Mutations in a nanobody against formate dehydrogenase subunit delta

The target is formate dehydrogenase subunit delta from Spongiibacteraceae.

Target sequence: MTNVTTNTLDSAEHLVRMANSIAENLRHGASSDSDAAQQVAHHLRRFWAGSMKTQLKQYVLAGGQGLSDVARQAIDLIG

Starting nanobody, numbered sequentially along the chain: EVQLVESGGGLVQAGDSLRLSCTASGRLSSDSVTAWFRQAPGKEREFVSVIISFINYTDYADSVRGRFSISADSAKNTVYLQMNSLKPEDTAVYYCAVLQDYGGMTDDFEKSFDHWGQGTQVTVSS

Co-folded model of the target and the binder:
């Protein structure tokens, strides 16, 4: 997947990196990948603006390259 | 109310290093977001770097990636920007900004920040 240029592309890249970081952090305290993904989904629902969640969902629909397995699973869970 | 004080700016030669500091005088929440922005004369203010300790995250603008490093010392309530291999195009006023509530962050990243320092001038001569 090629990067989209400008501020929009930077926003998506930030969101991907943030989502992966959250997933890695929450995996340490979780009993399974599935449990971690639910905790990440809870985090995104609680803290992230709707537009940010929409951008991540669009990114997944476009292929989702670079998202960890836990982060991708969490994005699927938020719908 | 949080007040931010930047320091460490100055006049340097291309290839030199500088370290900027941003010290908060009030309490920062554990989920605060700290970023550096810069504004060169006649240009729009642009993102430089961000640290979000709450989620163990740092990031950089492409123009500075690999040369600049952001870090935090929570005991001193201070965020640092180490600037190596400085170039004339890095000349700008550098601003420290804080978002006290991570959940307030939006896709209009810069406008999310609710506290700003006065800025410190960095000038890189060739």
């Amino acid at each position: 997947m090629t990067n989209v240029t400008t501020n929009t592309l930077d926003s998506a890249e930030h969101l991907v990196r943030m989502a992966n970081s959250i997933a890695e952090n929450l995996r340490h305290g979780a009993s399974s990948d599935s449990d971690a993904a639910q905790q990440v989904a809870h985090h995104l629902r609680r803290f992230w603006a709707g537009s940010m969640k929409t951008q991540l969902k669009q990114y997944v629909l476009a292929g989702g390259q670079g998202l960890s397995d836990v982060a991708r699973q969490a994005i699927d869970l938020i719908g | 109310e949080v007040q931010l004080v930047e320091s460490g700016g100055g006049l340097v030669q291309a290839g030199d290093s500088l370290r900027l500091s941003c010290t908060a005088s009030g309490r920062l929440s554990s989920d605060s977001v700290t970023a550096w922005f810069r504004q060169a004369p006649g240009k729009e203010r642009e993102f430089v770097s961000v640290i979000i300790s709450f989620i163990n995250y740092t990031d950089y603008a492409d123009s500075v990636r690999g040369r600049f490093s952001i870090s935090a010392d929570s005991a001193k309530n201070t965020v640092y920007l180490q600037m190596n291999s400085l170039k004339p195009e890095d000349t700008a006023v550098y601003y420290c900004a804080v978002l006290q509530d991570y959940g307030g962050m939006t896709d209009d990243f810069e406008k999310s920040f609710d506290h700003w320092g006065q800025g410190t001038q960095v000038t890189v001569s060739s």

All structures and outcomes here are computed predictions, plausible but not confirmed by measurement.

1. What does Asp59Thr, in the binder's CDR2, do to the starting design? Result: The variant comes out far behind in the prediction. Asp59 forms a salt bridge with target Arg17 and both touches and hydrogen-bonds to target His14. With threonine, the binder cannot be placed reliably on the target. Threonine can still hydrogen-bond but has no charge, so the lost salt bridge is a likely cause. The starting design remains the running best.

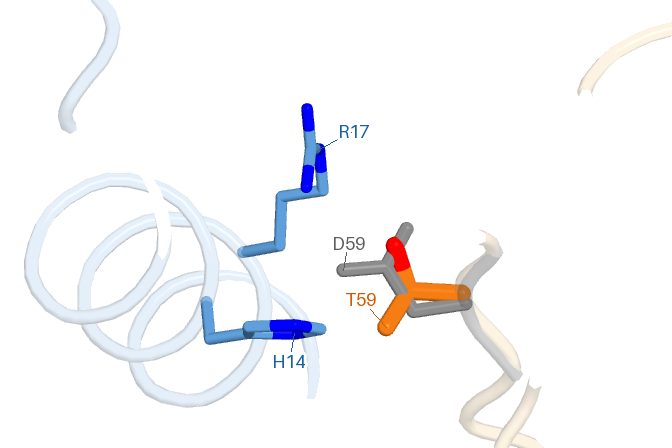
Asp59Thr laid onto the earlier design's pose, with the old side chain gray, the new one orange, and target His14 and Arg17 blue. Throughout, dashed lines are the polar contacts of just the one model drawn; some don't hold up in repeat predictions, and the text doesn't count them.

2. How does the CDR2 pair Ile55Val + Tyr57Phe fare? Result: It is computed to be strongly unfavorable. Binder Ile55 rests against target Met18 and Ile22 and makes a backbone hydrogen bond to target Ser21, while binder Tyr57 lies against target Arg17 and Met18. The mutations remove only a methylene group and a hydroxyl, yet no dependable binding arrangement emerges. Valine may fill the hydrophobic patch less well, but this variant cannot separate the two changes.

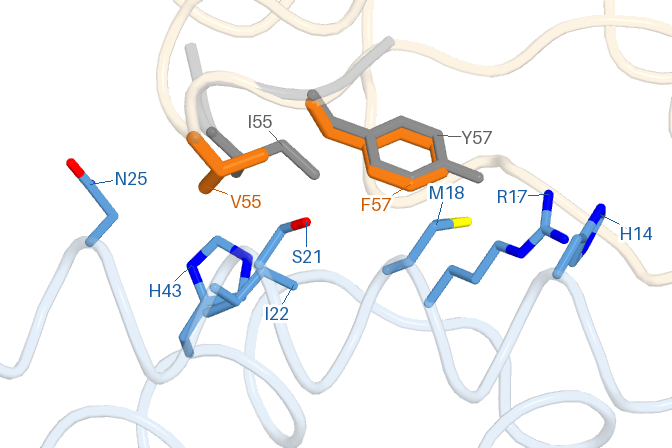
Ile55Val + Tyr57Phe among target residues including Arg17, Met18, Ser21 and Ile22.

3. What happens with Asp59Ile in CDR2? Result: The prediction puts it far behind the running best, with the binder's position unresolved. Isoleucine's hydrocarbon side chain can supply neither the hydrogen bond to target His14 nor the salt bridge to target Arg17. Since a polar and a nonpolar replacement both do badly, the carboxylate probably matters, although their shared branching near the backbone could also hurt.

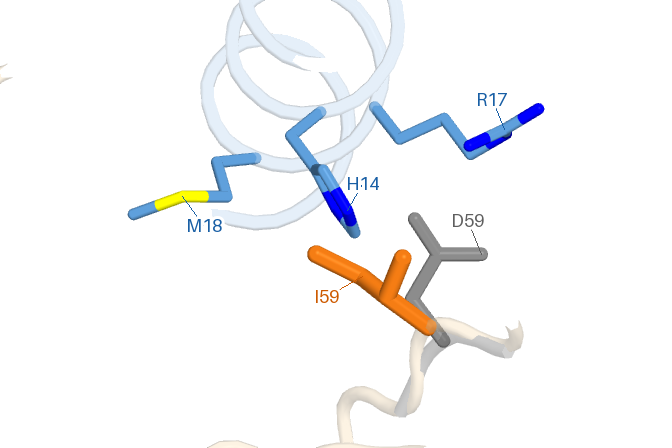
Asp59Ile laid onto the earlier pose, beside target His14, Arg17 and Met18.

4. What is the effect of Ile52Leu, also in CDR2? Result: This mutation is computed to be highly unfavorable. Binder Ile52 only grazes target Met18, so its contacts do not explain why the leucine variant lacks a reliable fit. Leucine has the same size but branches farther out, which may disturb how the loop is supported.

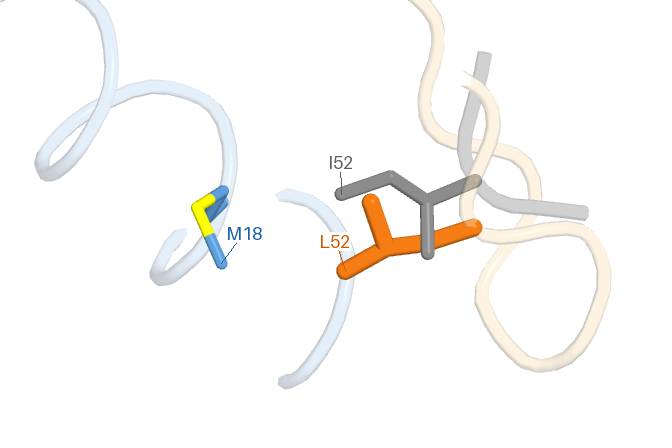
Ile52Leu next to target Met18.

5. How does Gly103Met, in CDR3, compare with the running best? Result: It comes out far behind in the prediction. Binder Gly103 makes only glancing contact with target Phe47, and with methionine the modelled complex becomes uncertain. There may be little room for a long side chain here, or the loop may need a backbone shape that glycine adopts most easily.

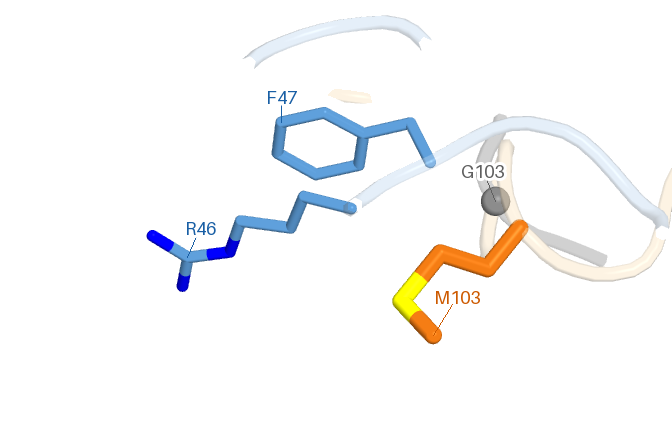
Gly103Met near target Arg46 and Phe47.

6. What follows from Ile55Asn + Tyr57His in CDR2? Result: The pair is computed to be strongly unfavorable, and no trustworthy placement is found. Asparagine puts a polar amide where binder Ile55 meets target Met18 and Ile22, and histidine offers a smaller, more polar ring to target Arg17 and Met18. Either could weaken the hydrophobic cover over this helix, and their shares of the loss are unknown.

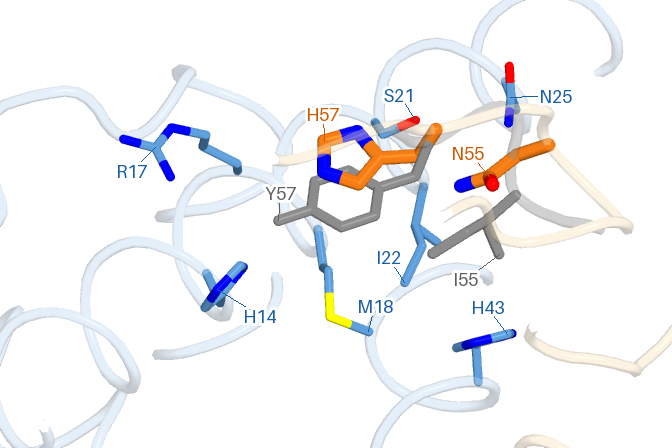
Ile55Asn + Tyr57His laid onto the earlier pose, with target residues including Arg17, Met18 and Ile22.

7. What does Tyr57Thr do on its own in CDR2? Result: The variant falls far behind in the prediction and has no well-defined position on the target. Tyrosine's broad ring spans target Arg17 and Met18. Threonine keeps a hydroxyl but lacks that reach and flat surface, which suggests that the ring is the valuable part.

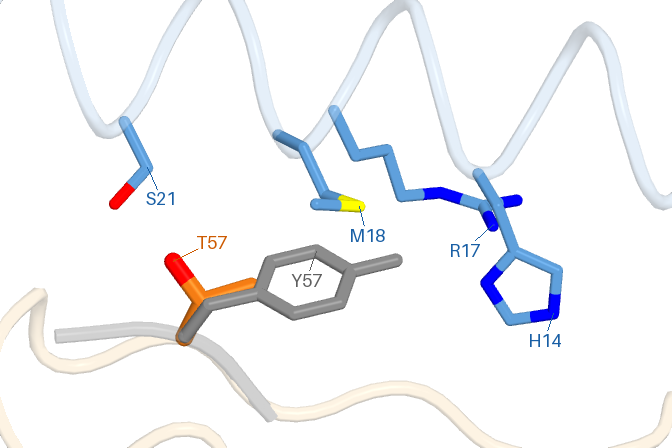
Tyr57Thr laid onto the earlier pose, facing target His14, Arg17, Met18 and Ser21.

8. What about Ile55Val + Tyr102Ile, which changes CDR2 and CDR3 together? Result: The combination is computed to be very unfavorable. Binder Tyr102 nestles among target Met18, His43, Phe47 and Trp48, hydrogen-bonding to the histidine and the tryptophan. An isoleucine side chain cannot make those bonds, and valine shortens the binder's reach toward target Met18 and Ile22. Either loss might explain why the binder no longer docks convincingly.

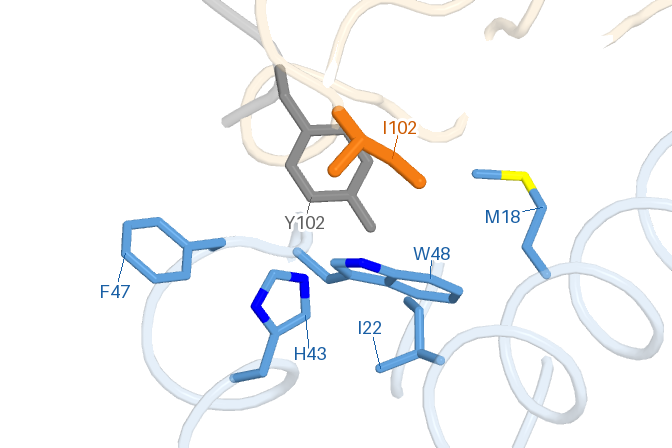
The Tyr102Ile mutation amid target Met18, Ile22, His43, Phe47 and Trp48.

9. Where does Asn56Ile + Gly103Leu, in CDR2 and CDR3, leave the design? Result: It ends up far behind in the prediction, with a complex too uncertain to interpret. Binder Asn56 makes a backbone hydrogen bond to target Ser21, and binder Gly103 brushes target Phe47. Isoleucine could in principle keep a backbone bond, but asparagine and glycine both suit tight turns, so either replacement may distort its loop.

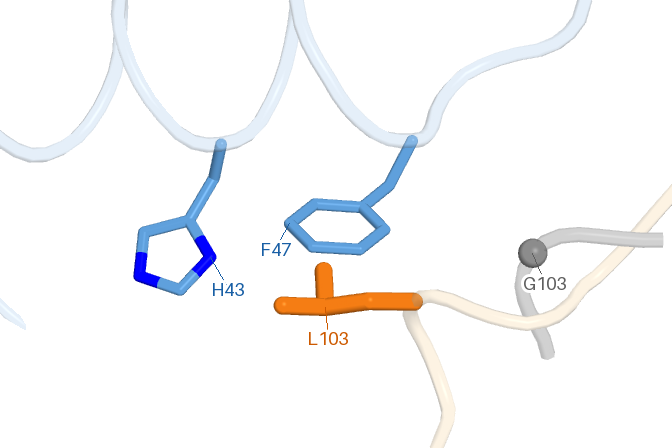
The Gly103Leu mutation beside target His43 and Phe47.

10. What is the effect of Asp107Leu in CDR3? Result: The variant comes out ahead in the prediction and becomes the running best. Aspartate hydrogen-bonds to target Ser51 and Gln55. Leucine gives up those bonds, lies against both residues and also reaches target Met52. Elsewhere, the binder's framework Phe47 gains a backbone hydrogen bond to target Asn7. Covering a methionine with a nonpolar side chain is plausibly worth more here than hydrogen bonds that require a charged group to shed water.

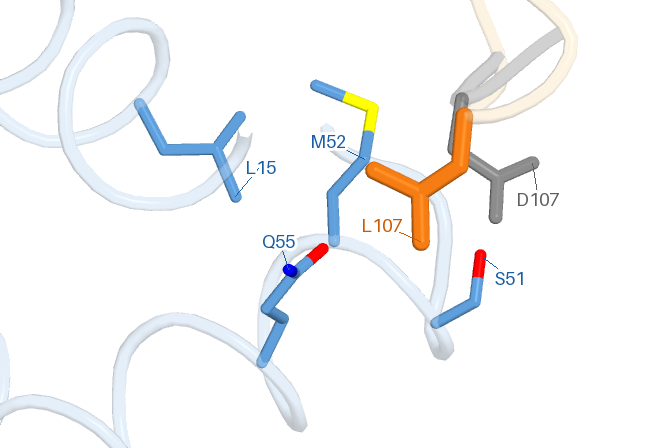
Asp107Leu with target Leu15, Ser51, Met52 and Gln55.

11. With Leu107 in place, how does Tyr57Phe + Asp108Pro, in CDR2 and CDR3, fare? Result: The pair is computed to be favorable, and both mutations join the running best. Going into this variant, binder Tyr57 hydrogen-bonds to target His14. Phenylalanine loses that bond but keeps the ring against target Arg17, Met18 and Ser21. The binder shifts, and its Ile55 and Asn56 regain backbone hydrogen bonds to target Ser21. Binder Phe47 trades its bond to target Asn7 for contact with target His14, and binder Leu107 leaves target Ser51. Neither aspartate nor proline at binder position 108 touches the target steadily, though proline might stiffen CDR3. Neither mutation can take the credit alone. That Phe57 is tolerated here casts suspicion on Ile55Val in variant 2, although the surrounding sequence differs.

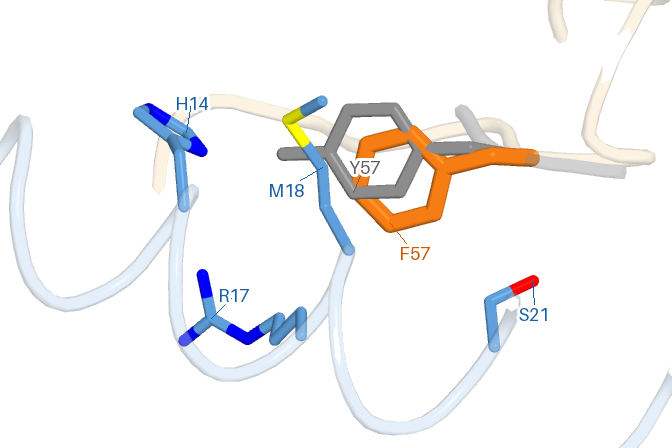
The Tyr57Phe mutation beside target His14, Arg17, Met18 and Ser21.

12. What does Tyr102Leu do in CDR3? Result: It comes out far behind the new running best in the prediction. Binder Tyr102 contacts target His43, Phe47 and Trp48 and hydrogen-bonds to His43 and Trp48, whereas the leucine variant yields no credible complex. Hydrophobicity alone seems insufficient in this aromatic cluster, which probably calls for a ring with a polar tip.

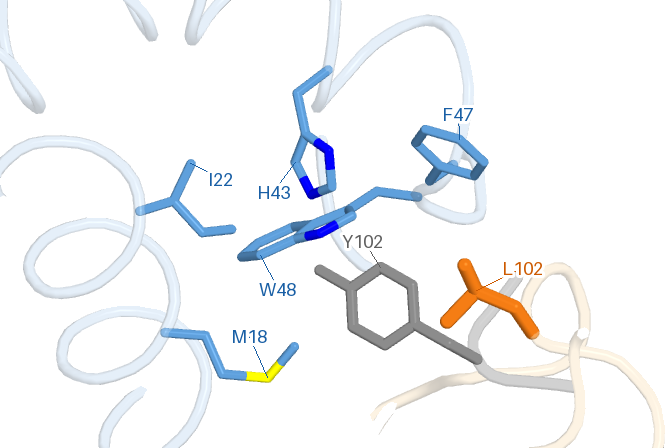
Tyr102Leu among target Met18, Ile22, His43, Phe47 and Trp48.

13. How does the CDR3 pair Tyr102Val + Leu107Ala compare? Result: It is computed to be strongly unfavorable, leaving the binder's placement in doubt. Valine removes the ring and hydroxyl that engage target His43, Phe47 and Trp48, and alanine cuts back the side chain touching target Met52 and Gln55. Given variant 12, losing the tyrosine may be enough, so the cost of alanine is unknown.

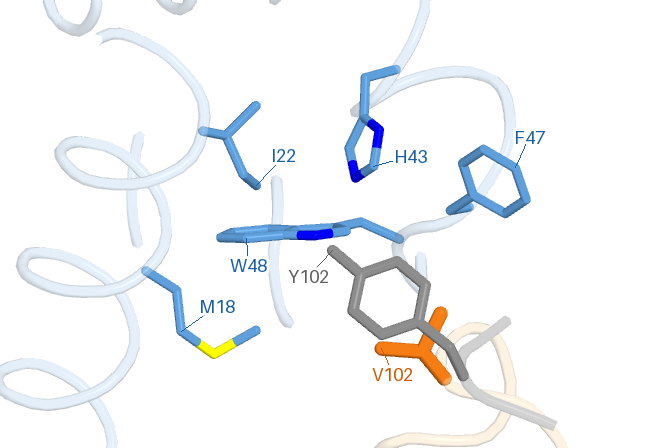
The Tyr102Val mutation laid onto the earlier pose, with target residues including His43, Phe47 and Trp48.

14. What happens with Ile55Gly in CDR2? Result: The prediction places it far behind. Binder Ile55 now covers target Met18 and Ile22 and makes backbone hydrogen bonds to target Ser21 and Asn25. With glycine, no clear binding geometry remains. Removing the side chain eliminates its packing, and the added flexibility may loosen the backbone bonds as well.

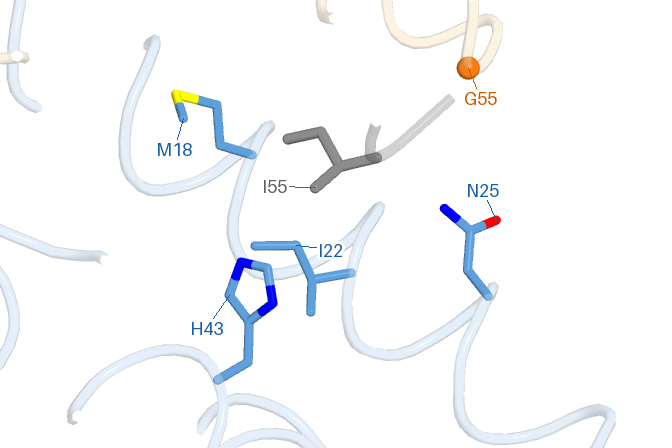
Ile55Gly laid onto the earlier pose, near target Met18, Ile22, Asn25 and His43.

15. What is the outcome of Phe57Asp in CDR2? Result: The mutation is computed to be highly unfavorable. The phenylalanine ring lies across target Arg17, Met18 and Ser21. Aspartate could in principle pair with the arginine, but the variant has no reliable fit. Losing the ring and putting a charge beside methionine probably outweigh any such attraction.

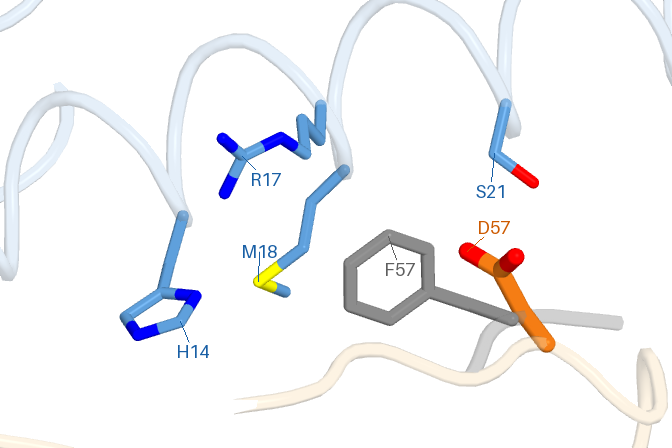
Phe57Asp laid onto the earlier pose, facing target His14, Arg17, Met18 and Ser21.

16. How does Gly103Val in CDR3 fare? Result: It comes out behind in the prediction, though not drastically. Valine sits against target Phe47, which glycine hardly reaches, so the added contact does not explain the outcome. Together with the methionine and leucine variants, this suggests that a side chain here costs more in crowding or loop strain than it returns in packing.

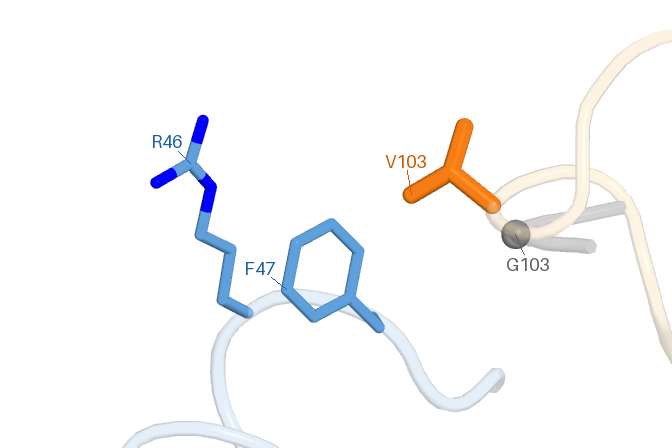
Gly103Val next to target Arg46 and Phe47.

17. What follows from Phe57Trp + Phe109Tyr, in CDR2 and CDR3? Result: The pair is computed to be very unfavorable, and the binder cannot be positioned with confidence. Tryptophan may be too bulky for the spot that binder Phe57 occupies against target Arg17, Met18 and Ser21. Binder Phe109 has no consistent target contact in the running best, but an added hydroxyl could disturb its surroundings, so the cause stays open.

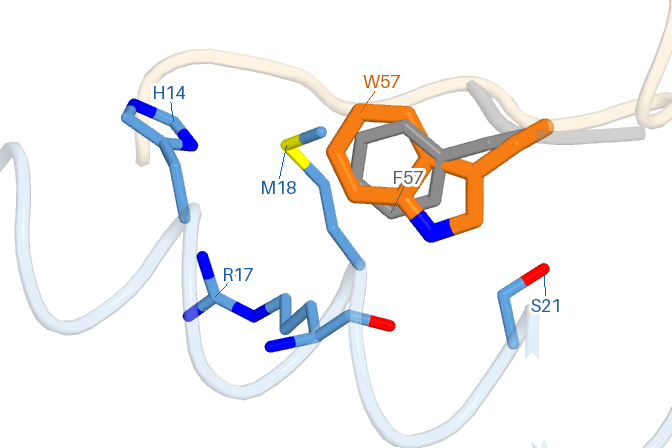
The Phe57Trp mutation laid onto the earlier pose, with target His14, Arg17, Met18 and Ser21.

18. What does Met105Tyr do in CDR3? Result: This variant comes out ahead in the prediction and becomes the running best. Binder Met105 touches target Met18 and Met52. Tyrosine keeps the first contact, drops the second and adds a hydrogen bond to target His14. The binder's framework Phe37 and Phe47 now meet target Leu9, and binder Phe57 replaces binder Phe47 against target His14. Binder Tyr102 loses its packing against target Trp48 but retains the hydrogen bond. Tyrosine probably suits position 105 because it offers a ring to the methionine and a polar partner to the histidine.

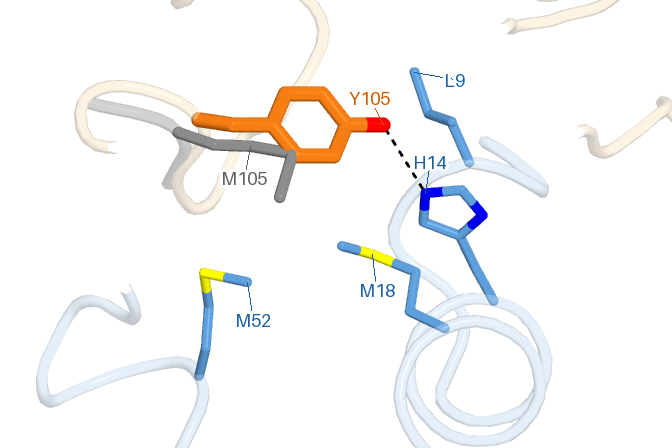
Met105Tyr with target Leu9, His14, Met18 and Met52.

The overall best design carries Tyr57Phe + Met105Tyr + Asp107Leu + Asp108Pro. It comes out far ahead of the starting design in the prediction, and its interface is modelled with confidence.

Final sequence: EVQLVESGGGLVQAGDSLRLSCTASGRLSSDSVTAWFRQAPGKEREFVSVIISFINFTDYADSVRGRFSISADSAKNTVYLQMNSLKPEDTAVYYCAVLQDYGGYTLPFEKSFDHWGQGTQVTVSS

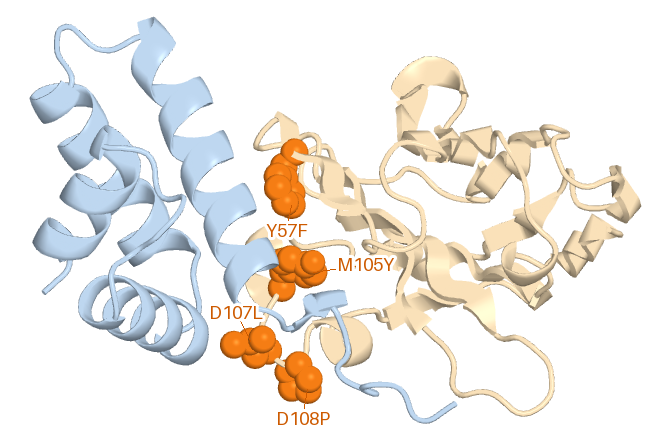
The whole final complex, with the target pale blue, the binder pale orange and the side chains that differ from the start as orange spheres.

What does this target want from a binder? Along the target helix from His14 to Asn25, the predictions favor close hydrophobic packing flanked by polar bonds. In CDR2, that means aspartate at 59 for target His14 and Arg17, a ring the size of phenylalanine at 57 over target Arg17 and Met18, and isoleucine at 55 against target Ile22. Backbone hydrogen bonds link binder residues 55 and 56 to the same helix.

In CDR3, the predictions favor tyrosine at 102 for target His43, Phe47 and Trp48, tyrosine at 105 for target His14 and Met18, and leucine over aspartate at 107, beside target Met52. Binder Pro108 is supported only as part of a pair. In the final model, binder Phe37, Phe47 and Phe109 also gather around target Leu9, though no variant isolates their contribution.

The predictions argue against removing the binder's charge at 59, shrinking its residue 55, replacing its rings at 57 or 102 with nonaromatic side chains, or adding bulk at its Gly103. They also favor keeping binder Ile52, which, like Gly103, is sensitive to mutation despite scarcely touching the target.